# Antibody Fv variants against a Mesorhizobium ligase-domain protein

The target was the L-amino acid ligase C-terminal domain-containing protein from unclassified Mesorhizobium.

Target sequence (residues cited without a prefix): MRRSHSQTAVARFLVPDREGTLDWIGGDNRAAAVSGVAEVKLYLEPKTPIVRNGDTGDLIGYVIAASPTRARADAILQRAVGLIDWSITPFST

Starting Fv (heavy chain HC and light chain LC, each numbered sequentially): VH: EVQLVESGGGLVQPGGSLRLSCAASGFSISDYFMHWVRQAPGKGLEWVGLIQAWDGKTIYDPKFQDRATISADNSKNTAYLQMNSLRAEDTAVYYCAREKSQRLDYWGQGTLVTVSS VL: DIQMTQSPSSLSASVGDRVTITCRASRDIRNYLNWYQQKPGKAPKVLIYYADQLEEGVPSRFSGSGSGTDYTLTISSLQPEDFATYYCLQTKQLLATFGQGTKVEIK

Modelled complex:
């Protein structure tokens, strides 16, 4: 990794609130437009199952922000993650 | 209850300016994209621009870029549209709308601006 | 910016008919496409978002489909209250653009 300026990078995982079928996900384009967001990555496509097994298979994706300070990077992340939204239909019990 | 109320419409002379307000209640505009959309009589919807109310960043349709200004006053929970150098074709109903999850889920009733010939 | 071409400009149909309205984007919009209904004298109302997701409270006779550049709104069995003008909107970019609208008239 190349560091050209004094920047702090902070990542936030997009964690599903339940197991089930991911019906849709959106807002990655809005999150990517927030100043200071370095990357938005979605692991899953709509209509795929989410099953908890303790690895990346139970994560929706991530967002990375970079800023001169940790506090500003955290604020950027909080805004960007708040613009990402999804719907999960639970599996039958 | 979420509500948007536009005001500031009326009759304006060609070459004049307008300043429209969009007063929001039931939510904080500082968490949203706020849009302005207009509609000339008998015509379709025309997107004017938006503001990211938390940081004041704006995007405009290029048609309006050099004469429109969208702003927000988060302490008054109000968004604004200023347009200068008005022409007859700017006669329209002007709507404000909130964006949630990539759609305009709440709209105001609109305010009519008439630019006299 | 992304241009949206909506067709037809208008149509007439009978109660019970299946109606389709199309929008074509000048480039891929990755399903960032809304459909709106507007009745005379009223503000528009969202029907469909993310190309195929039905807004809560909207009757199930409305559906959306498509991908890439080509998108369709379908009304499976037209009702008298569906007399309105319909618009698509792309939100792939912050610079959003509407289609020109389709006026649906009930015979």
């Amino acid at each position: 990794m190349r560091r050209s300026h004094s920047q702090t990078a902070v990542a936030r995982f997009l964690v599903p609130d339940r197991e089930g079928t991911l019906d849709w996900i959106g807002g990655d384009n809005r999150a990517a437009a927030v100043s200071g967001v370095a990357e938005v990555k979605l692991y899953l496509e709509p209509k795929t199952p989410i099953v908890r097994n303790g690895d990346t298979g139970d994560l929706i994706g991530y967002v990375i922000a970079a800023s001169p300070t940790r506090a500003r990077a955290d604020a950027i992340l909080q805004r960007a993650v708040g613009l990402i939204d999804w719907s999960i239909t639970p599996f039958s019990t | 209850e979420v509500q948007l109320v536009e005001s500031g419409g009326g009759l304006v002379q060609p070459g004049g300016s307008l300043r429209l307000s969009c007063a929001a209640s039931g939510f904080s505009i500082s968490d949203y994209f706020m849009h302005w959309v207009r509609q000339a009589p008998g015509k379709g919807l025309e997107w004017v621009g938006l503001i990211q109310a938390w940081d004041g960043k704006t995007i405009y349709d290029p048609k309006f870029q050099d004469r429109a200004t969208i702003s927000a006053d988060n302490s008054k929970n109000t968004a604004y549209l200023q347009m200068n150098s008005l022409r007859a074709e700017d006669t329209a109903v002007y709507y404000c709308a909130r964006e949630k999850s990539q759609r305009l889920d709440y709209w105001g009733q609109g305010t009519l601006v008439t630019v006299s010939s | 910016d992304i241009q949206m071409t909506q067709s037809p400009s208008s149509l007439s149909a009978s109660v019970g008919d299946r109606v389709t309205i199309t929008c074509r984007a000048s480039r891929d919009i990755r399903n960032y496409l809304n459909w709106y209904q507007q009745k005379p004298g009223k503000a528009p109302k969202v029907l469909i978002y993310y190309a195929d997701q039905l807004e809560e409270g909207v009757p199930s006779r409305f559906s959306g489909s498509g991908s890439g550049t080509d998108y369709t709104l379908t009304i499976s069995s037209l009702q008298p209250e569906d007399f309105a003008t319909y618009y698509c909107l792309q939100t792939k970019q912050l610079l959003a653009t509407f289609g020109q609208g389709t006026k649906v008239e009930i015979k």

All structures and binding outcomes here were computed rather than measured.

## 1. HC D55->E, LC Q93->N

HC D55 had no stable target contact, and LC Q93 only grazed R30. The double change was predicted to boost affinity and became the template. HC E55 packed against S35 and hydrogen-bonded to its side chain and backbone, while LC N93 remained peripheral. Glutamate's longer reach probably helped, though the changes were not separated.

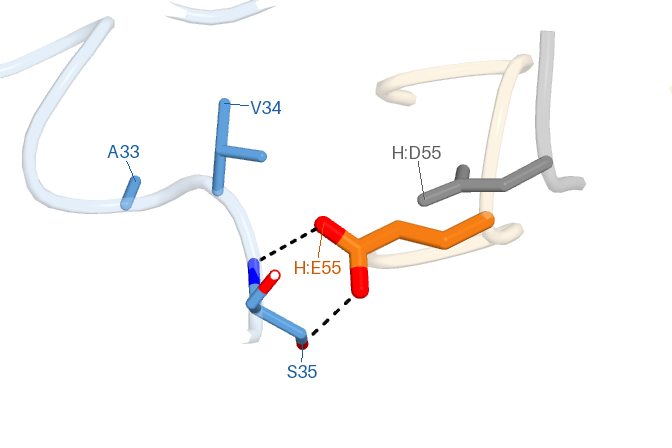
HC D55->E beside A33, V34 and S35, with the old side chain gray, the new one orange and target residues blue. Here and below, any dashes link polar atoms that lie close in one sampled model; a bond that most other predictions lack is treated as absent in the text.

## 2. LC Y50->M, LC Q53->F

LC Y50 lay against W24 and P46, and LC Q53 against W24. In this variant, the binder's predicted hold was about the same, so the template stayed. LC M50 kept only W24, while LC F53 covered D23, W24 and S87, perhaps offsetting the loss.

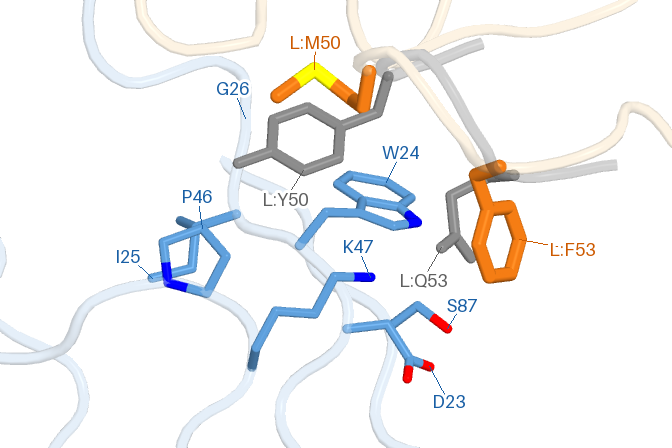
LC Y50->M and LC Q53->F near D23, W24, P46 and S87.

## 3. HC Q52->L, HC Q102->N

HC Q52 lacked a steady contact. HC Q102 hydrogen-bonded to the G27 backbone and touched G27 and R30. Per the predictions, the pair appeared to boost binding, and both were kept. HC L52 brushed A33, HC N102 hydrogen-bonded to N29, and HC E99 gained packing against R30. The shorter amide may have fitted the start of this target helix better.

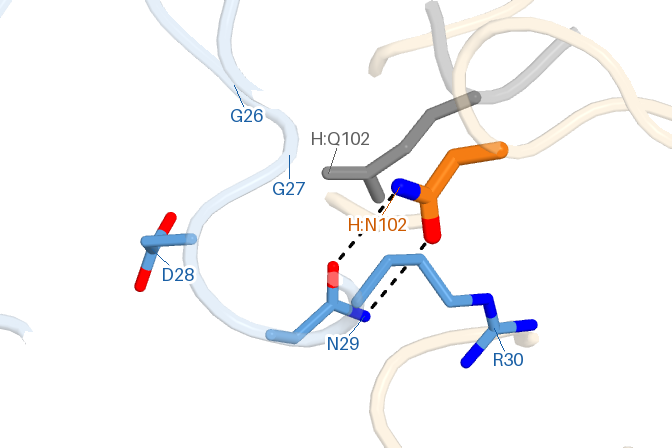
HC Q102->N near G27, N29 and R30.

## 4. HC S101->T, LC L33->F, LC Q53->K

HC S101 hydrogen-bonded to D85 and LC Q53 to W24, while LC L33 had no steady contact. When it came to these changes, predicted binding got better, and all three entered the template. HC T101 nestled against W24, G26 and D85, LC K53 met D23 and W24, and LC F33 stayed uninvolved. Threonine's extra methyl plausibly improved the fit against the target's strands, though its share was not isolated.

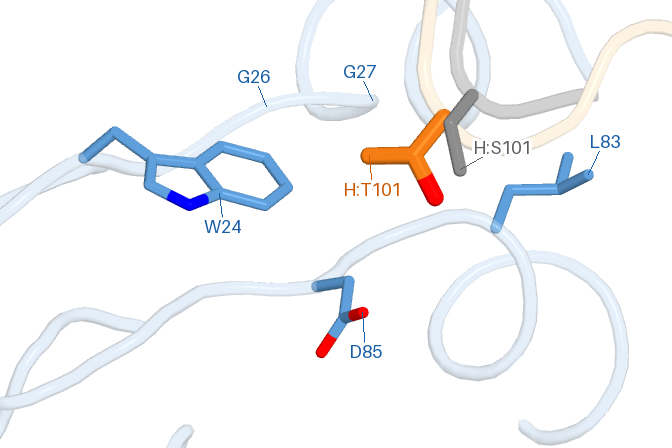
HC S101->T near W24, G26 and D85.

## 5. HC T101->V, LC T91->D

HC T101 touched W24, G26 and D85, and the LC T91 backbone hydrogen-bonded to N29 and R30. Summary for the pair: a large predicted setback, not kept. HC V101 lost those contacts, while LC D91 added a salt bridge to R30. Losing threonine's hydroxyl, or burying a second acid near the arginine already paired with HC E99, could have been responsible.

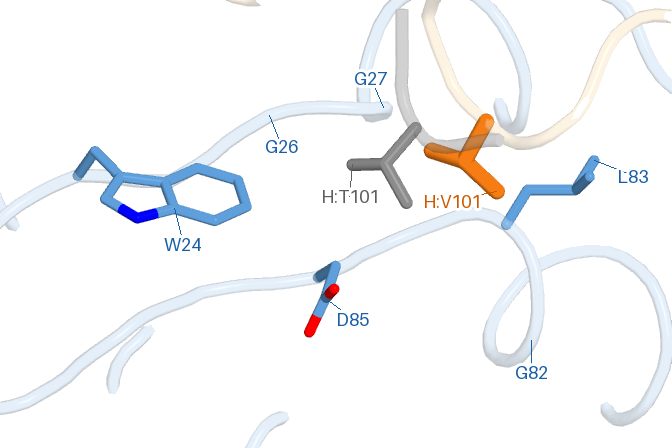
HC T101->V near W24, G26 and D85.

## 6. HC S30->K, HC F33->Y, LC Y49->I

HC S30 grazed R79, HC F33 rested on R30 and L83, and LC Y49 on W24. Predicted consequence: preserved binding, with the template unchanged. Those contacts survived, and HC Y33 added a hydrogen bond to the R30 backbone. Retaining the packing apparently sufficed.

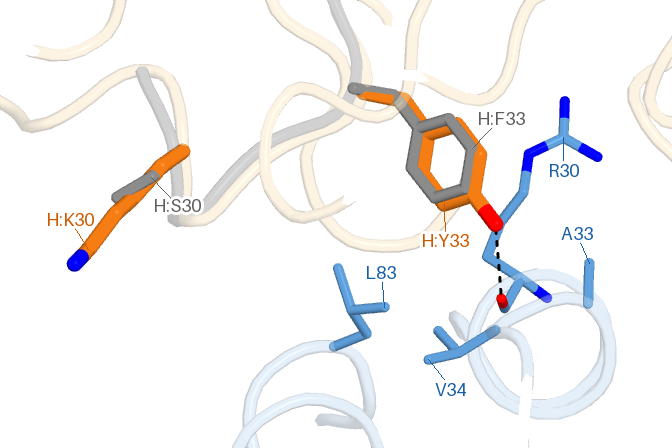
HC F33->Y and HC S30->K, shown with R30, A33 and L83.

## 7. LC K53->Q, LC N93->Q

LC K53 touched D23 and W24, and the LC N93 backbone hydrogen-bonded to R30. These reversions were predicted to spare affinity and were not adopted. The W24 contact and backbone bond persisted, suggesting that neither position had driven the earlier gains.

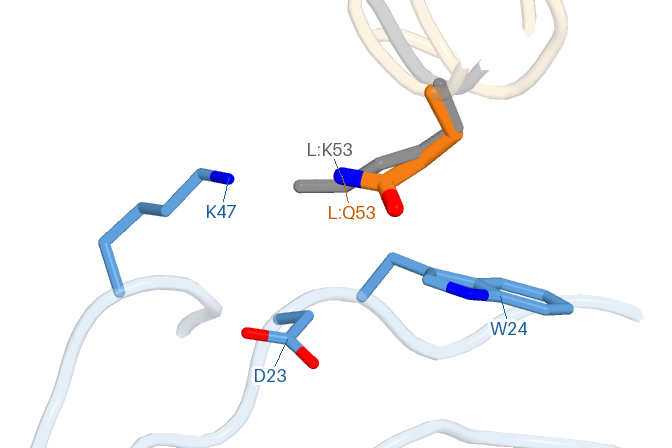
LC K53->Q near D23, W24 and K47.

## 8. HC D31->G, HC N102->I

HC D31 held R79 through packing, a salt bridge and a backbone hydrogen bond. HC N102 hydrogen-bonded to N29 and the G27 backbone. In this variant, the modelled hold was weaker, and the template stood. Both replacements only skimmed the target, probably because glycine has no side chain to pack and isoleucine's cannot hydrogen-bond.

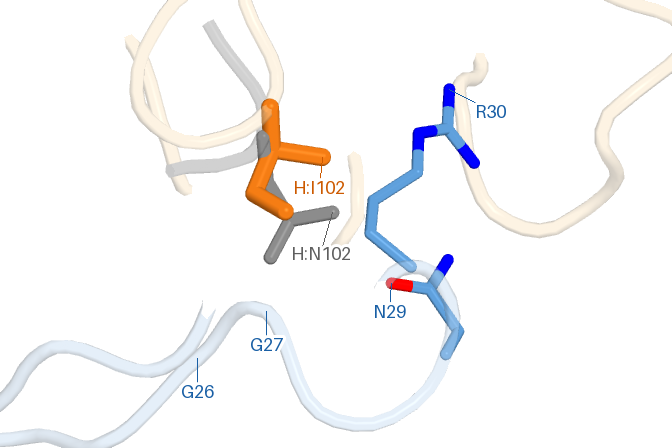
HC N102->I near G27, N29 and R30.

## 9. HC F33->L, HC L52->F

HC F33 contacted R30 and L83, and HC L52 contacted V34. Per the predictions, the pair appeared neutral and was set aside. HC L33 lost L83, but HC W54 picked it up and HC F52 spanned A33 and V34. Hydrophobic contact seemed merely redistributed.

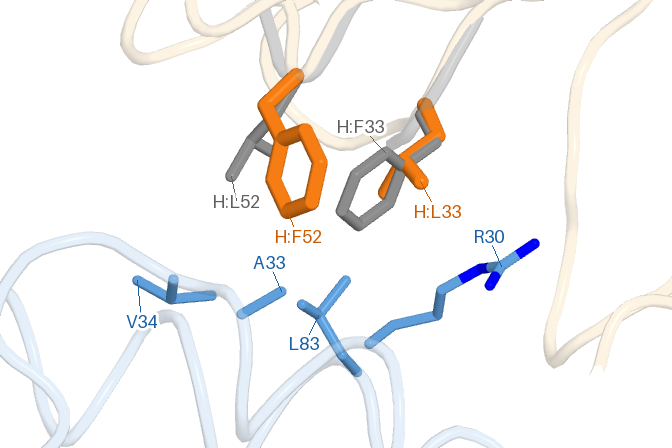
HC F33->L and HC L52->F near R30, A33, V34 and L83.

## 10. HC W54->K, HC E55->H, LC K92->N

HC W54 lay across V34, A75, I76 and R79. HC E55 hydrogen-bonded to S35, and the LC K92 backbone to N29. With these changes, predicted binding got far worse, and none was kept. The Fv adopted a different pose, with HC K54 salt-bridged to D85, HC H55 disengaged and LC N92 scarcely in contact. Replacing a large aromatic with a charge on a mostly nonpolar patch likely contributed.

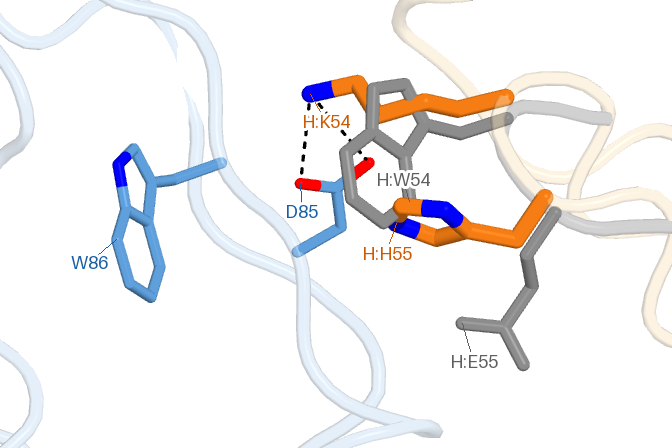
HC W54->K and HC E55->H with D85 and W86, the old binder overlaid on the new pose.

## 11. LC Y32->L, LC Y49->N

LC Y32 hydrogen-bonded to D28 and leaned on N29, while LC Y49 touched W24. Summary for these changes: a large predicted setback, so both were dropped. LC L32 only brushed G26, and LC N49 made no stable contact. The smaller side chains presumably could not reach the tyrosines' partners.

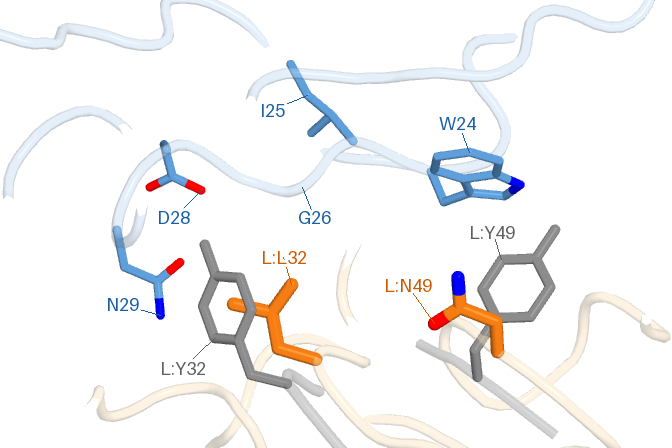
LC Y32->L and LC Y49->N near W24, D28 and N29.

## 12. HC L52->G, LC K53->R

HC L52 touched V34, and LC K53 touched D23 and W24. Computed consequence: preserved binding, leaving the template in place. HC G52 lost contact, while LC R53 kept W24 and hydrogen-bonded to S87. Either the leucine mattered little or the new bond compensated.

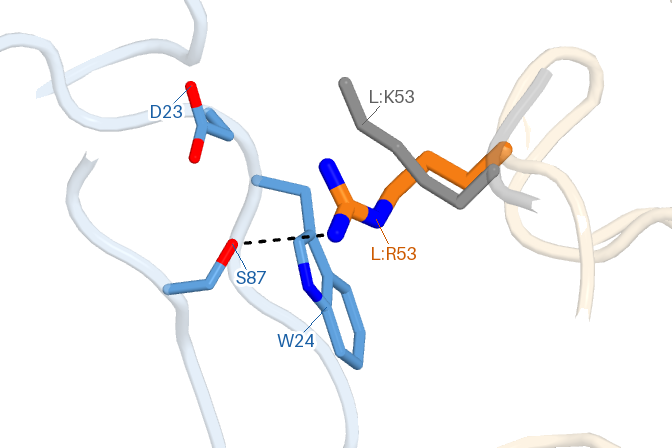
LC K53->R near D23, W24 and S87.

## 13. HC D31->Y, LC K92->L

HC D31 was salt-bridged to R79, and the LC K92 backbone bonded to N29. The double change spared predicted affinity and was not carried forward. HC Y31 packed against and hydrogen-bonded to R79, possibly replacing the charge pair. LC L92 retained the backbone bond.

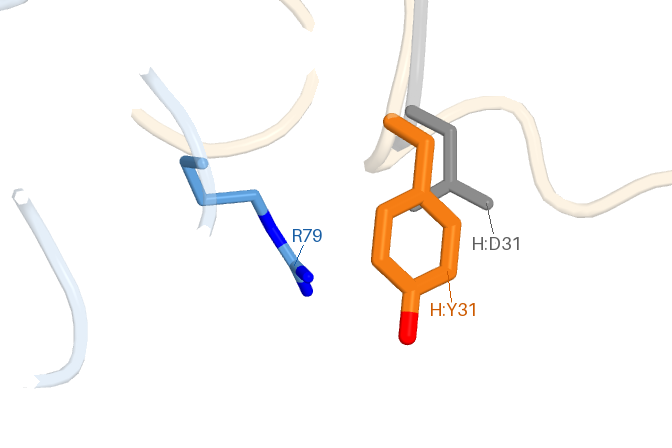
HC D31->Y beside R79.

## 14. HC N102->D, LC Y32->V

HC N102 hydrogen-bonded to G27 and N29, and LC Y32 engaged D28 and N29. In this variant, the predicted hold was weaker, so the template remained. HC D102 traded the N29 bond for a salt bridge to R30, and LC V32 fell out of contact. The added charge pair apparently did not cover those losses.

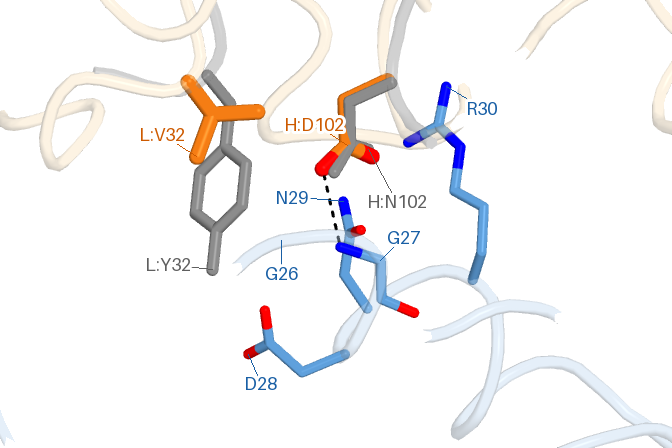
HC N102->D and LC Y32->V near D28, N29 and R30.

## 15. HC F33->Y, HC E55->Y, LC L94->Q

HC F33 touched R30 and L83, HC E55 bonded to S35, and LC L94 covered R30 and A33. Per the predictions, the trio appeared to compromise binding severely and was discarded. HC Y55 kept the bond to the S35 backbone but not its side chain, and LC Q94 exchanged packing for a backbone bond to R30. HC Y33 behaved as in variant 6, making the other two the likelier causes.

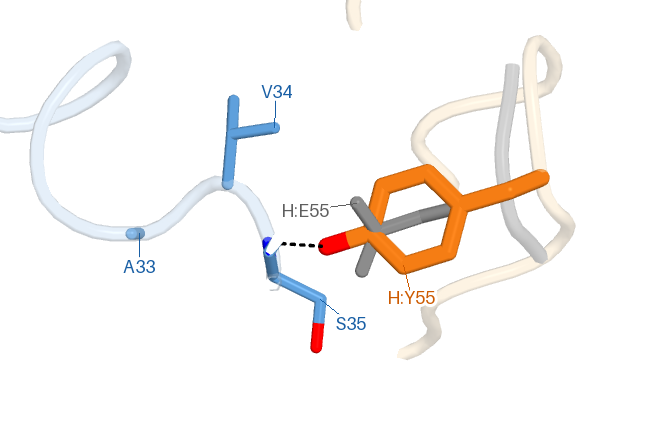
HC E55->Y near A33, V34 and S35.

## 16. HC D31->N, LC Y32->F

HC D31 paired with R79, and LC Y32 with D28 and N29. As for these changes, predicted binding got worse, and neither was kept. HC N31 only hydrogen-bonded to R79, while LC F32 kept N29 but lost D28. The missing tyrosine hydroxyl was a plausible cause, as was the reduced contact with R79.

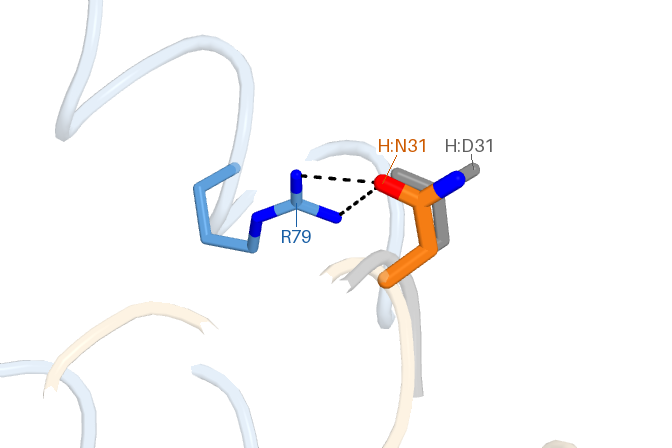
HC D31->N beside R79.

## 17. HC D31->L, LC R30->M

HC D31 and LC R30 formed salt bridges with R79 and E45, respectively. Summary for the pair: predicted to be neutral, and not adopted. HC L31 still lay against R79, while LC M30 had no steady contact. Neither salt bridge seemed essential.

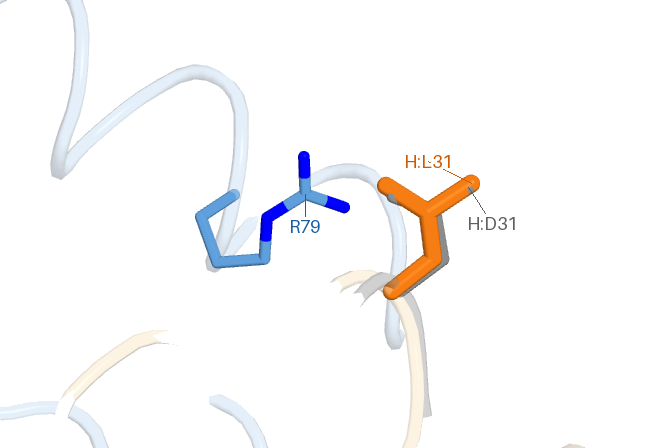
HC D31->L beside R79.

## Final design and what the predictions favored

Variant 4 was the best overall, with predicted binding far better than the start. It carried HC Q52->L, HC D55->E, HC S101->T, HC Q102->N, LC L33->F, LC Q53->K and LC Q93->N.

Final sequence: VH: EVQLVESGGGLVQPGGSLRLSCAASGFSISDYFMHWVRQAPGKGLEWVGLILAWEGKTIYDPKFQDRATISADNSKNTAYLQMNSLRAEDTAVYYCAREKTNRLDYWGQGTLVTVSS VL: DIQMTQSPSSLSASVGDRVTITCRASRDIRNYFNWYQQKPGKAPKVLIYYADKLEEGVPSRFSGSGSGTDYTLTISSLQPEDFATYYCLQTKNLLATFGQGTKVEIK

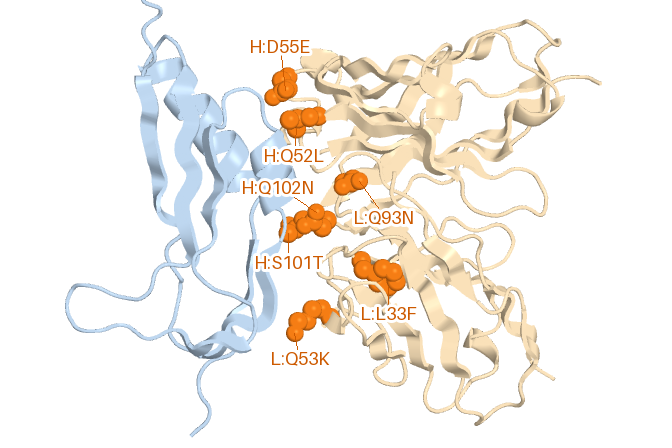
The final complex, with the target pale blue, the binder pale orange and changed side chains as orange spheres.

Because changes came in groups, single-position preferences remained inferences. The predictions favored a large aromatic at HC 54 against V34 and the A75–R79 helix, glutamate at HC 55 reaching S35, and threonine at HC 101 against W24, G26 and D85. Around G27–N29, they favored hydrogen-bonding groups: a short amide at HC 102 and tyrosine at LC 32. Target R30 was enclosed by acidic HC E99, hydrophobic HC F33 and LC L94, and the LC 91–93 backbone, while W24 suited an aromatic or aliphatic partner at LC 49.

HC 52 and LC 53 were permissive, as was HC 31 when packing against R79 survived. The predictions disfavored variants that replaced LC Y32, HC W54, HC E55, HC T101 or HC N102, put an acid at LC 91, or placed amides at LC 49 or LC 94, even when a new salt bridge formed.